A minibinder against a putative Bacteroidota zinc protease domain

The surface this binder covers is built mainly from strands and loops, with an exposed hydrophobic patch beside a stretch rich in lysine and arginine. It belongs to a putative ATP-dependent zinc protease domain-containing protein from Bacteroidota. The structures here are computed, and every verdict on binding is a prediction drawn from a modelled interface, not a measurement.

Target: MKNKKIETLLIGASDHIDLPEFELYNLACRIDTGAATSAIHCHNVQLVEKMGLPAVSFMLLDPEHPSYQDREYYSFDFKEKIIKNSFGQIEKRFSIKTILILFGRKFKTEMTLADRESMKYPVLLGRRLLRRGFIVDVRLKDLSYRQKIANFSCE

Starting binder, 67 residues: QQQVEDDEDGDGMDPGLIELLSEEELAELQRLFRRYKKENPGESAYEILKRAAREVERRRRRRRRQQ

Computed backbone of the complex, before any changes:
Amino acid sequence: MKNKKIETLLIGASDHIDLPEFELYNLACRIDTGAATSAIHCHNVQLVEKMGLPAVSFMLLDPEHPSYQDREYYSFDFKEKIIKNSFGQIEKRFSIKTILILFGRKFKTEMTLADRESMKYPVLLGRRLLRRGFIVDVRLKDLSYRQKIANFSCE
Amino acid sequence: QQQVEDDEDGDGMDPGLIELLSEEELAELQRLFRRYKKENPGESAYEILKRAAREVERRRRRRRRQQ
């Protein structure tokens, strides 16, 4: 019989994360307890066919962002959600599962591929991730990032 | 190597399933996807993929029990 102990970590109102599968590092994020699912800013989100199978294609961030790589990404590990907007029109919304690094730990989590107009925080971290052992103190920021920088200096 | 922690997902499709398939299983998934797409032209590609992936996993489990 296995006992699973959830270790609780303190996280602030904002931080930075890594998305190694996309080679994006120190990406600014906001902690958003009002959102169920995490999100990342992207554009050109579309369903395509790769190797005879459906995949989602997307470009992360905008050309003006310092971390922008002008690179098209594909994922077979996606979900499609059909949303009816306020005008009765049918819209498709996509999310992917990917690995993000926070406090030196790897989390495979769902991220909605969204066109977010604000560029200060291209990433939102929602409750599905936060319930995995985080307590939010909105007075603080960059707790994971400061830990990362301190550990890097010890090497 | 750090252990990857997965978030909750009740949809039944393993997030890494395609990466875990053998060449034969991937070809099987591709054939099932093409067949189901022909049989269900109004169904979304996502739903067709989910159904094909479930069938591949069912056949994979059946083969393991027989060995």
């Amino acid at each position: 019989m296995k006992n699973k102990k959830i270790e609780t970590l303190l996280i602030g109102a904002s931080d930075h994360i890594d998305l190694p599968e996309f080679e994006l590092y120190n990406l600014a994020c906001r902690i958003d307890t009002g959102a169920a699912t995490s999100a990342i800013h992207c554009h050109n989100v579309q369903l395509v066919e790769k190797m005879g199978l459906p995949a989602v294609s997307f470009m992360l961030l905008d050309p003006e962002h310092p971390s922008y790589q002008d690179r098209e990404y594909y994922s077979f590990d996606f979900k499609e959600k059909i949303i009816k907007n306020s005008f009765g029109q049918i819209e498709k919304r996509f999310s992917i599962k990917t690995i993000l690094i926070l406090f030196g730990r790897k989390f495979k989590t769902e991220m909605t591929l969204a066109d977010r107009e604000s560029m200060k925080y291209p990433v939102l971290l929602g409750r599905r991730l936060l319930r995995r052992g985080f307590i939010v103190d909105v007075r603080l920021k960059d707790l994971s990032y400061r830990q990362k920088i301190a550990n890097f200096s010890c090497e | 190597q750090q252990q990857v922690e997965d978030d909750e997902d009740g949809d039944g499709m393993d997030p890494g399933l395609i990466e875990l398939l053998s060449e034969e299983e991937l070809a099987e998934l591709q054939r099932l996807f093409r067949r189901y797409k022909k049989e269900n032209p109004g169904e979304s590609a996502y739903e067709i993929l989910k159904r094909a992936a479930r069938e591949v996993e069912r056949r994979r489990r059946r083969r393991r029990r027989q060995q």

At the outset, the binder's two helices rest on target Leu53, Pro54 and Phe78, while its long, acidic N-terminal loop reaches target Lys79 and Arg132. Below, substituted residues are always the binder's, and the partners they touch are the target's. The starting design is the first lead.

1. The design combines Asp6Leu, Glu8Asp, Gln30His and Leu49Trp. In the loop, Asp6 makes a backbone hydrogen bond to Arg132, and Glu8 grazes Arg128 and Arg131. In the first helix, Gln30 hydrogen-bonds to the Met51 backbone and touches Leu53; in the second, Leu49 sits on Pro54 and Phe78. The set likely makes a far looser binder and is dropped. No reliable pose emerges, though tryptophan may be too bulky at position 49.

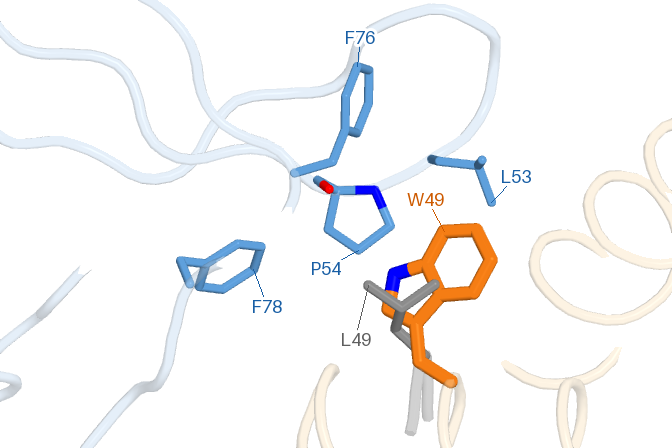
Leu49Trp laid onto the earlier pose near target Leu53, Pro54, Phe76 and Phe78, with the old side chain gray, the new one orange and target residues blue. Throughout, dashed lines are the polar contacts of just the one model drawn; the text follows the consensus of the predictions, so the two can differ.

2. Next come Glu5Ile, Ala45Ile and Tyr46Trp. Glu5 has no lasting partner; in the second helix, Ala45 touches Pro54 and Tyr46 lies against Phe78, Lys79 and Glu80. Think of these as a large predicted upgrade, and the new lead. The pose shifts: Ile5 meets Ile99, Lys106 and Lys108, Ile45 adds Leu47, and Trp46 keeps the tyrosine's partners. Binder Asp6 now touches Phe107 and pairs backbone to backbone with Lys106 and Lys108. Added nonpolar burial and strand pairing probably both help.

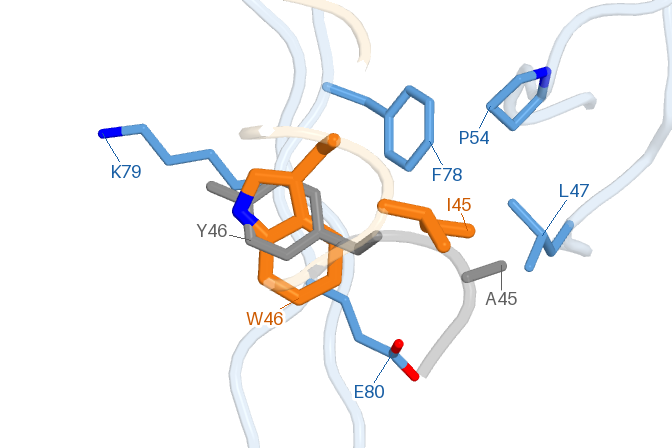
Tyr46Trp and Ala45Ile with target Leu47, Pro54, Phe78, Lys79 and Glu80.

3. This design carries Met13Leu, Leu29Val and Ser44Pro. Met13, in the loop, rests on Phe76 and Asp77, with backbone hydrogen bonds to Asp77 and Lys108. Leu29 touches Leu53, and Ser44 now has no regular partner. Against the current lead, the variant ranks higher for predicted binding and replaces it. The new residues add no contacts, and binder Glu19 loses a hydrogen bond to Tyr74, so the interface does not explain the gain. Proline might stiffen the entry to the second helix.

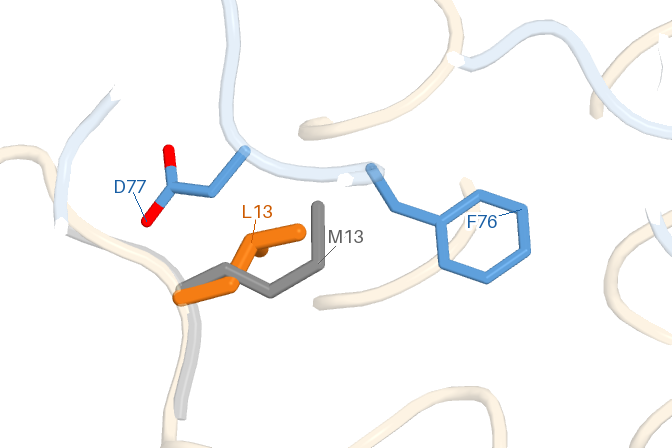
Met13Leu beside target Phe76 and Asp77.

4. The substitutions are Gln3Glu, Asp11Glu and Phe33Tyr. Gln3 is free, Asp11 forms salt bridges with Lys79 and Lys97, and Phe33, in the first helix, covers Leu53 and Pro54. Under these changes, predicted binding is about the same, and the lead stays. Glu3 pairs with Lys106 and binder Asp9 with Lys97, while Glu11 gives up its bridges, so gains and losses may cancel. Tyr33 preserves the aromatic packing.

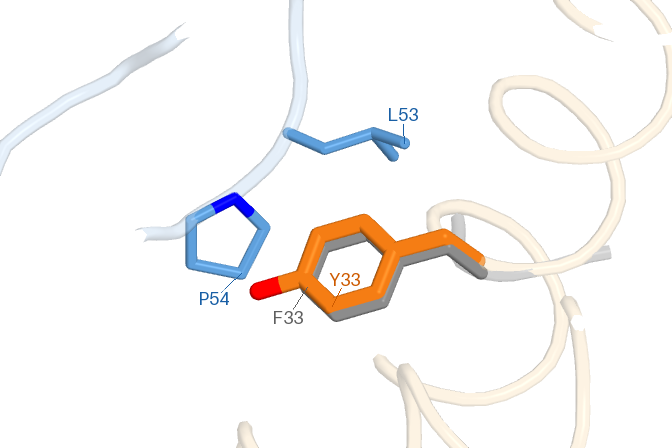
Phe33Tyr over target Leu53 and Pro54.

5. Here we have Asp7Gln, Ile18Val and Leu49Met. Asp7 bridges to Lys97 and lies against Lys108; Ile18, in the loop, touches Met51, Leu53 and Phe76; Leu49 now touches Leu53, Pro54 and Phe76. The modelled complex appears far less stable than the lead's. Gln7 lets go of the target, Val18 loses Met51, and Met49 keeps its partners. Binder Ile5 also leaves Ile99 and Lys108. Losing aspartate's hold on Lys97 may unsettle the loop.

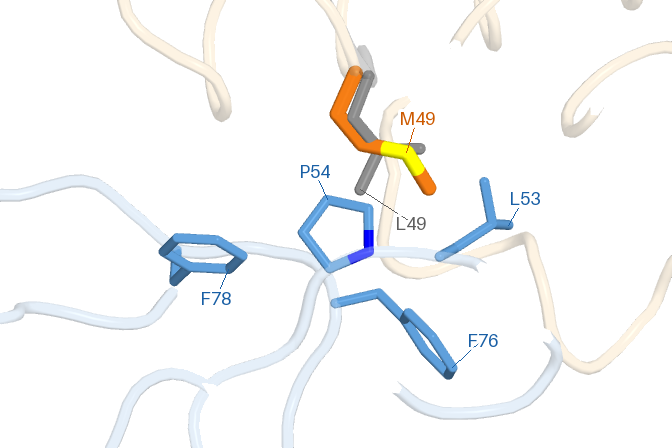
Leu49Met among target Leu53, Pro54, Phe76 and Phe78.

6. Asp6Asn comes with Glu19Val and Lys50Ser. Besides its backbone pairing and Phe107 contact, Asp6 has salt bridges to Arg105 and Arg132. Glu19, in the loop, leans on Phe76, and Lys50, in the second helix, bridges to Asp77. The prediction is a sharp fall in affinity, so the lead stands. The binder sits differently, with Asn6 and Ser50 disengaged and Val19 only brushing Tyr74 and Phe76. That rearrangement obscures which substitution is responsible.

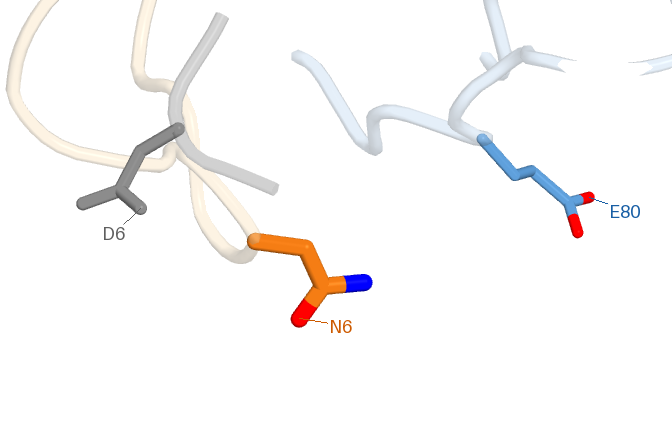
Asp6Asn near target Glu80, with the old binder laid onto the new pose.

7. Lys50Ser returns, with Ile5Leu and Glu8Gln. Lys50 holds Asp77, and Ile5 touches Ile99, Lys106 and Lys108. Glu8 hydrogen-bonds to the Lys108 and Glu110 backbones, touches Thr109 and Arg132, and bridges to Arg128, though it sits near Glu110's like charge. The set likely leaves the binder neither tighter nor looser and is not kept. The pose shifts, Leu5 and Ser50 disengage, Gln8 keeps only glancing contacts, and binder Asp6 loses several partners. Relief of repulsion and a new contact from binder Pro15 to Glu21 may compensate. Losing Lys50 seems insufficient to explain design 6.

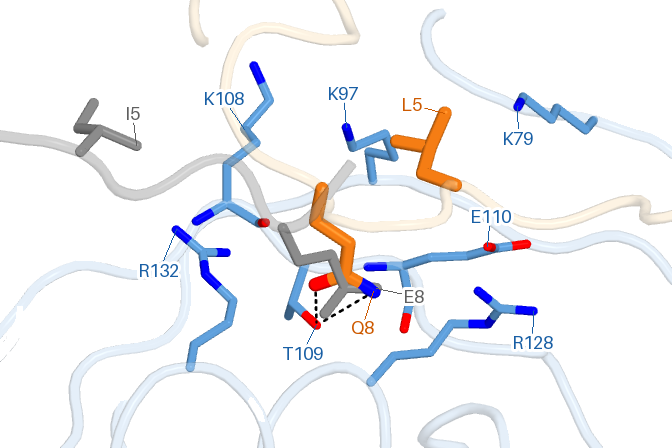
Glu8Gln and Ile5Leu with target Lys97, Lys108, Thr109, Glu110, Arg128 and Arg132.

8. This design joins Asp11His, Leu13Phe, Leu49Tyr and Lys50Ser. Asp11 pairs with Lys79 and Lys97, Leu13 rests on Phe76 and Asp77, Leu49 sits on the hydrophobic patch, and Lys50 bridges to Asp77. Think of it as a large predicted downgrade, also dropped. The model finds no dependable placement. Added rings at positions 13 and 49, both neighbours of Phe76, could crowd the interface.

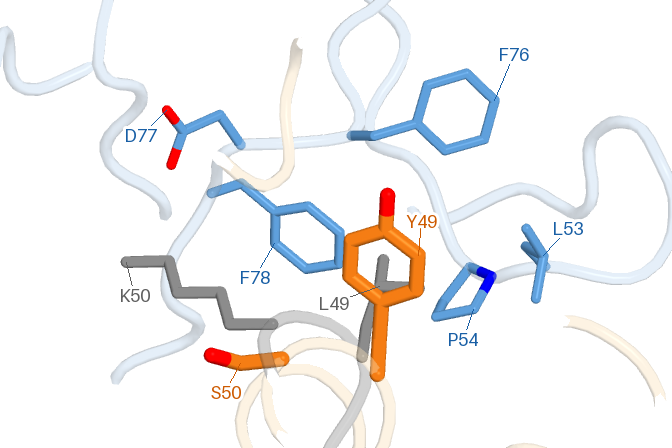
Leu49Tyr and Lys50Ser with target Leu53, Pro54, Phe76, Asp77 and Phe78.

9. Ile18Met, Glu19Leu and Phe33Glu come together. Ile18 touches Met51, Leu53 and Phe76, Glu19 touches Phe76, and Phe33 covers Leu53 and Pro54. Benchmarked against the current lead, the variant ranks far lower for predicted binding. The binder slides: Met18 moves to Asp77, Glu33 moves to Met51, and Leu19 adds backbone pairing with Phe76. A carboxylate is a poor cover for leucine and proline, and the new contacts probably cannot repay the lost packing.

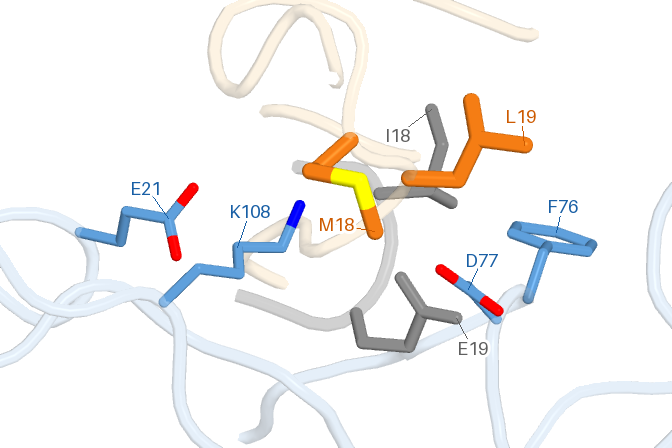
Glu19Leu and Ile18Met near target Glu21, Phe76, Asp77 and Lys108, with the old binder laid onto the new pose.

10. Gln3Glu reappears alongside Leu20Asn, Glu57Met and Arg64Glu. None of the old residues, two in the loop and two in the second helix, holds the target steadily. Under this set, predicted binding is better, and it becomes the lead. Only Glu3 engages, packing against Lys106 and forming a salt bridge, while binder Asp6 loses Arg105. The same bridge brought no net gain in design 4, so the other substitutions may contribute, perhaps through the binder's conformation or charge.

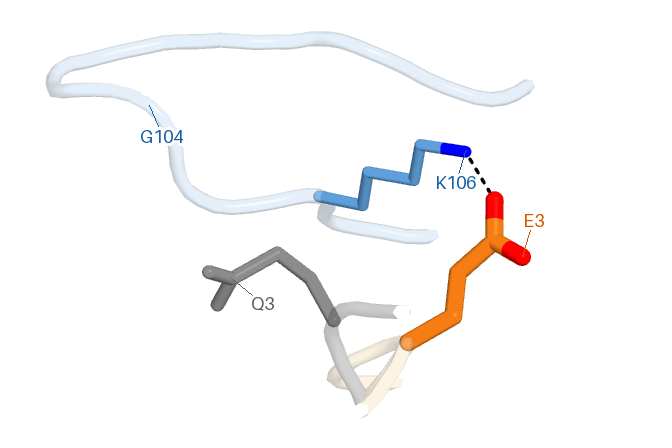
Gln3Glu beside target Gly104 and Lys106.

11. Now we have Asp9Tyr, Gly12His and Trp46Tyr. In the loop, Asp9 bridges to Arg128 near the like-charged Glu110, and Gly12 skims Asp77, Lys97 and Lys108. Trp46 lies against Phe78, Lys79 and Glu80. Carrying these, the modelled complex appears much less stable, and the lead holds. Tyr9 touches Arg128 without a bridge, and Tyr46 adds a hydrogen bond to the Glu80 backbone. His12 presses against Asp77, Phe78, Lys79, Ile96, Lys97 and Glu110. It may act as a wedge, since the pose shifts and binder Glu3 loses Lys106.

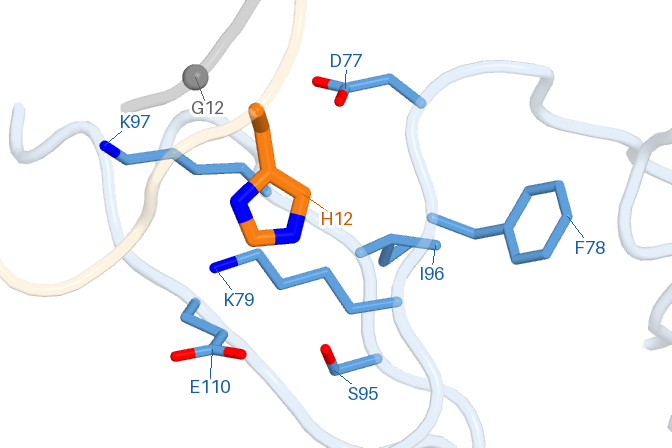
Gly12His among target Asp77, Phe78, Lys79, Ile96, Lys97 and Glu110.

12. The design introduces Glu3Trp, Gln30Met, Ile45Met and Trp46Arg. Glu3 pairs with Lys106, Gln30 bonds to the Met51 backbone, Ile45 touches Leu47 and Pro54, and Trp46 covers Phe78 through Glu80. The computed verdict is strongly affinity-reducing, so none is kept. Trp3 hardly reaches Lys106, and Met30 touches Gly52 and Leu53 without the hydrogen bond. Met45 adds Phe78. Arg46 pairs with Asp77, which binder Lys50 loses, and sits near Lys79. Trading a broad ring for a positive charge beside lysine is plausibly costly.

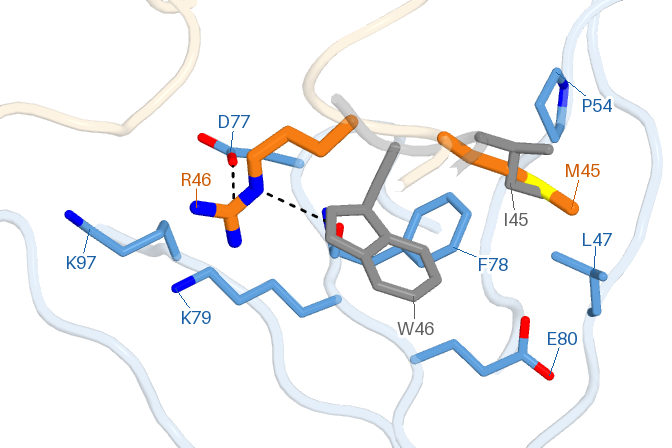
Trp46Arg and Ile45Met with target Leu47, Pro54, Asp77, Phe78, Lys79 and Glu80.

13. Asp6Arg is combined with Leu13Ile and Ile18Val. Asp6 pairs with the Lys106 and Lys108 backbones and bridges to Arg132; Leu13 and Ile18 both touch Phe76. These likely leave binding about as tight as before, and the lead is unchanged. Arg6 sits near Lys108's like charge but makes a backbone hydrogen bond to Arg132. Ile13 and Val18 keep Phe76, while losing Lys108 and Leu53 respectively. Binder Val4 picks up Lys106 and Lys108, suggesting that the loop can rearrange to absorb a charge reversal.

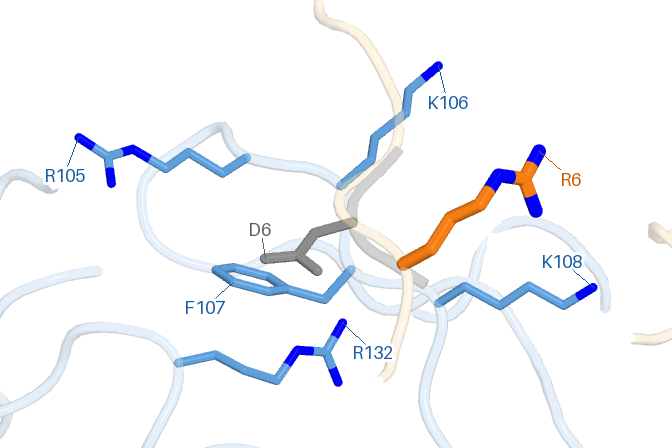
Asp6Arg with target Arg105, Lys106, Phe107, Lys108 and Arg132.

14. This design has Asp7Ser, Pro15Lys, Ile18Lys and Phe33Arg. Asp7 bridges to Lys97, Pro15 in the loop touches Ile99, and Ile18 and Phe33 flank Leu53. Think of the set as a steep downgrade in predicted binding, not carried forward. No convincing pose results. Putting positive charges into nonpolar contacts beside a basic surface, while removing an acid, is a likely cause.

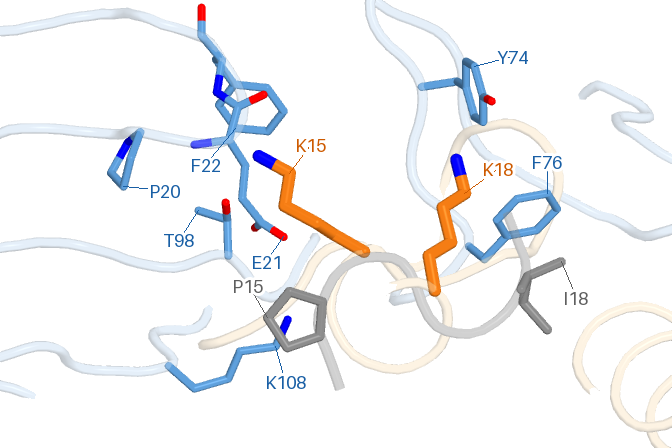
Ile18Lys and Pro15Lys laid onto the earlier pose near target Glu21, Phe22, Tyr74, Phe76 and Lys108.

15. Ile18Lys is paired with Asp6Thr and Gln30Leu. Ile18 sits on the hydrophobic patch, Asp6 runs along the strand at Phe107, and Gln30 bonds to the Met51 backbone. Against the current lead, the variant ranks far lower in predicted binding. Its placement is again uncertain. Lysine would be costly to bury, and leucine cannot supply glutamine's side-chain hydrogen bond, so either could contribute.

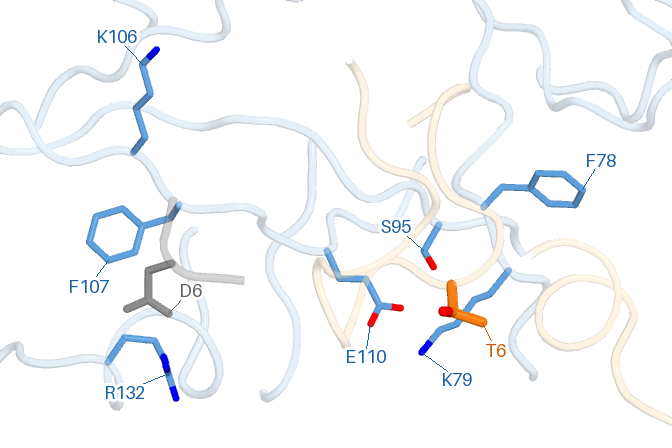
Asp6Thr laid onto the earlier pose near target Lys106, Phe107, Glu110 and Arg132.

16. The substitutions are Ile5Gln, Glu8Tyr, Gln30Trp and Trp46Gln. Ile5 touches Ile99 and nearby lysines, Glu8 bridges to Arg128, Gln30 bonds to Met51, and Trp46 covers Phe78 through Glu80. Under these, predicted binding is much worse, and the lead remains. There is no trustworthy pose to inspect, but disturbing the loop and both helices together may leave too little support.

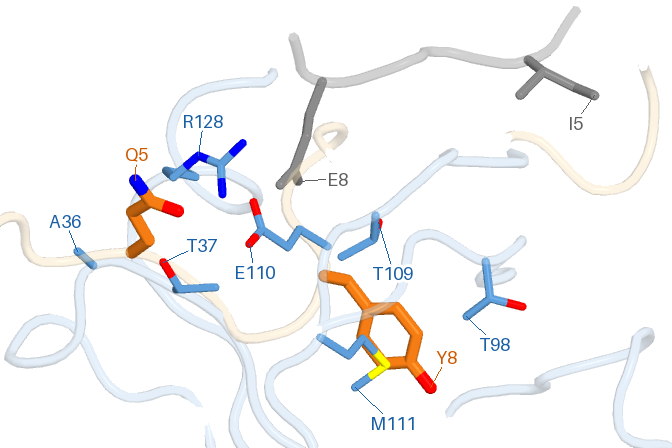
Glu8Tyr and Ile5Gln laid onto the earlier pose near target Thr98, Thr109, Glu110, Met111 and Arg128.

17. Asp7Glu comes with Ile18Val and Glu19Ala. Asp7 bridges to Lys97 and touches Lys108, Ile18 touches Met51, Leu53 and Phe76, and Glu19 leans on Phe76. The modelled complex appears far less stable, and the set is dropped. Glu7 keeps Lys108 but misses Lys97, Val18 loses Leu53, and Ala19 disengages. Binder Leu13 also loses Phe76, and binder Lys50 loses Asp77. Since design 13 tolerates Val18, suspicion falls on positions 7 and 19; at 7, length may matter as well as charge.

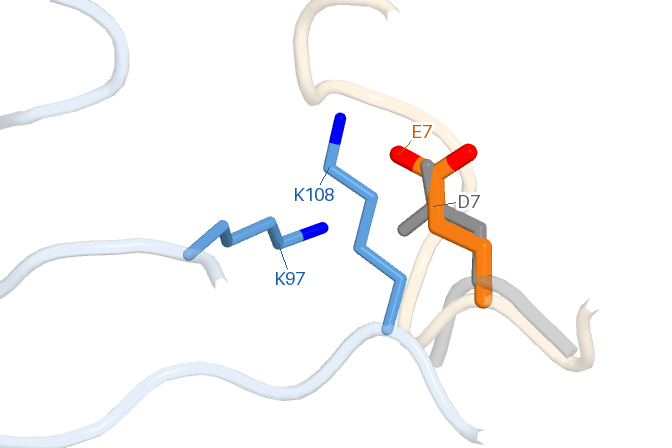
Asp7Glu beside target Lys97 and Lys108.

The best overall is design 10, which accumulates the substitutions of designs 2, 3 and 10. It has a confidently modelled interface and is predicted to bind far better than the start.

Final binder: QQEVIDDEDGDGLDPGLIENLSEEELAEVQRLFRRYKKENPGEPIWEILKRAAREVMRRRRRRERQQ

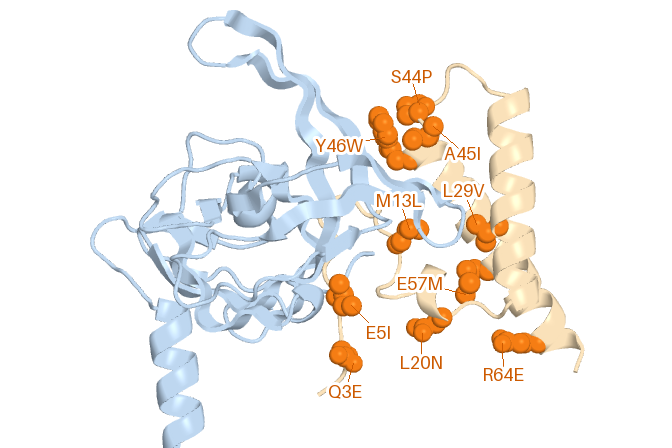
The final complex, with the target pale blue, the binder pale orange and side chains that differ from the start as orange spheres.

The predictions favor nonpolar cover for the target's hydrophobic patch and an acidic loop along its basic strands, although no substitution is tested alone. On the patch, they favor binder Ile18, Val29, an aromatic ring at 33, Ile45 and Leu49, with Trp46 over target Phe78 through Glu80 and Gln30 bonding to the target Met51 backbone. Binder Leu13 and Glu19 add cover for target Phe76.

In the loop, they favor binder Ile5 against target Ile99, backbone pairing through positions 6 and 8, and acids facing basic partners: binder Glu3 at target Lys106, Asp7 and Asp11 at Lys97, and Glu8 and Asp9 at Arg128. Every design replacing binder Asp7, Glu19, Gln30, Leu49 or the established Trp46 is predicted to bind far worse, whereas some changes at 5, 6, 8 and 50 are tolerated. The models argue against charges at binder positions 18, 33 and 46, large rings at 49, and a bulky replacement for Gly12.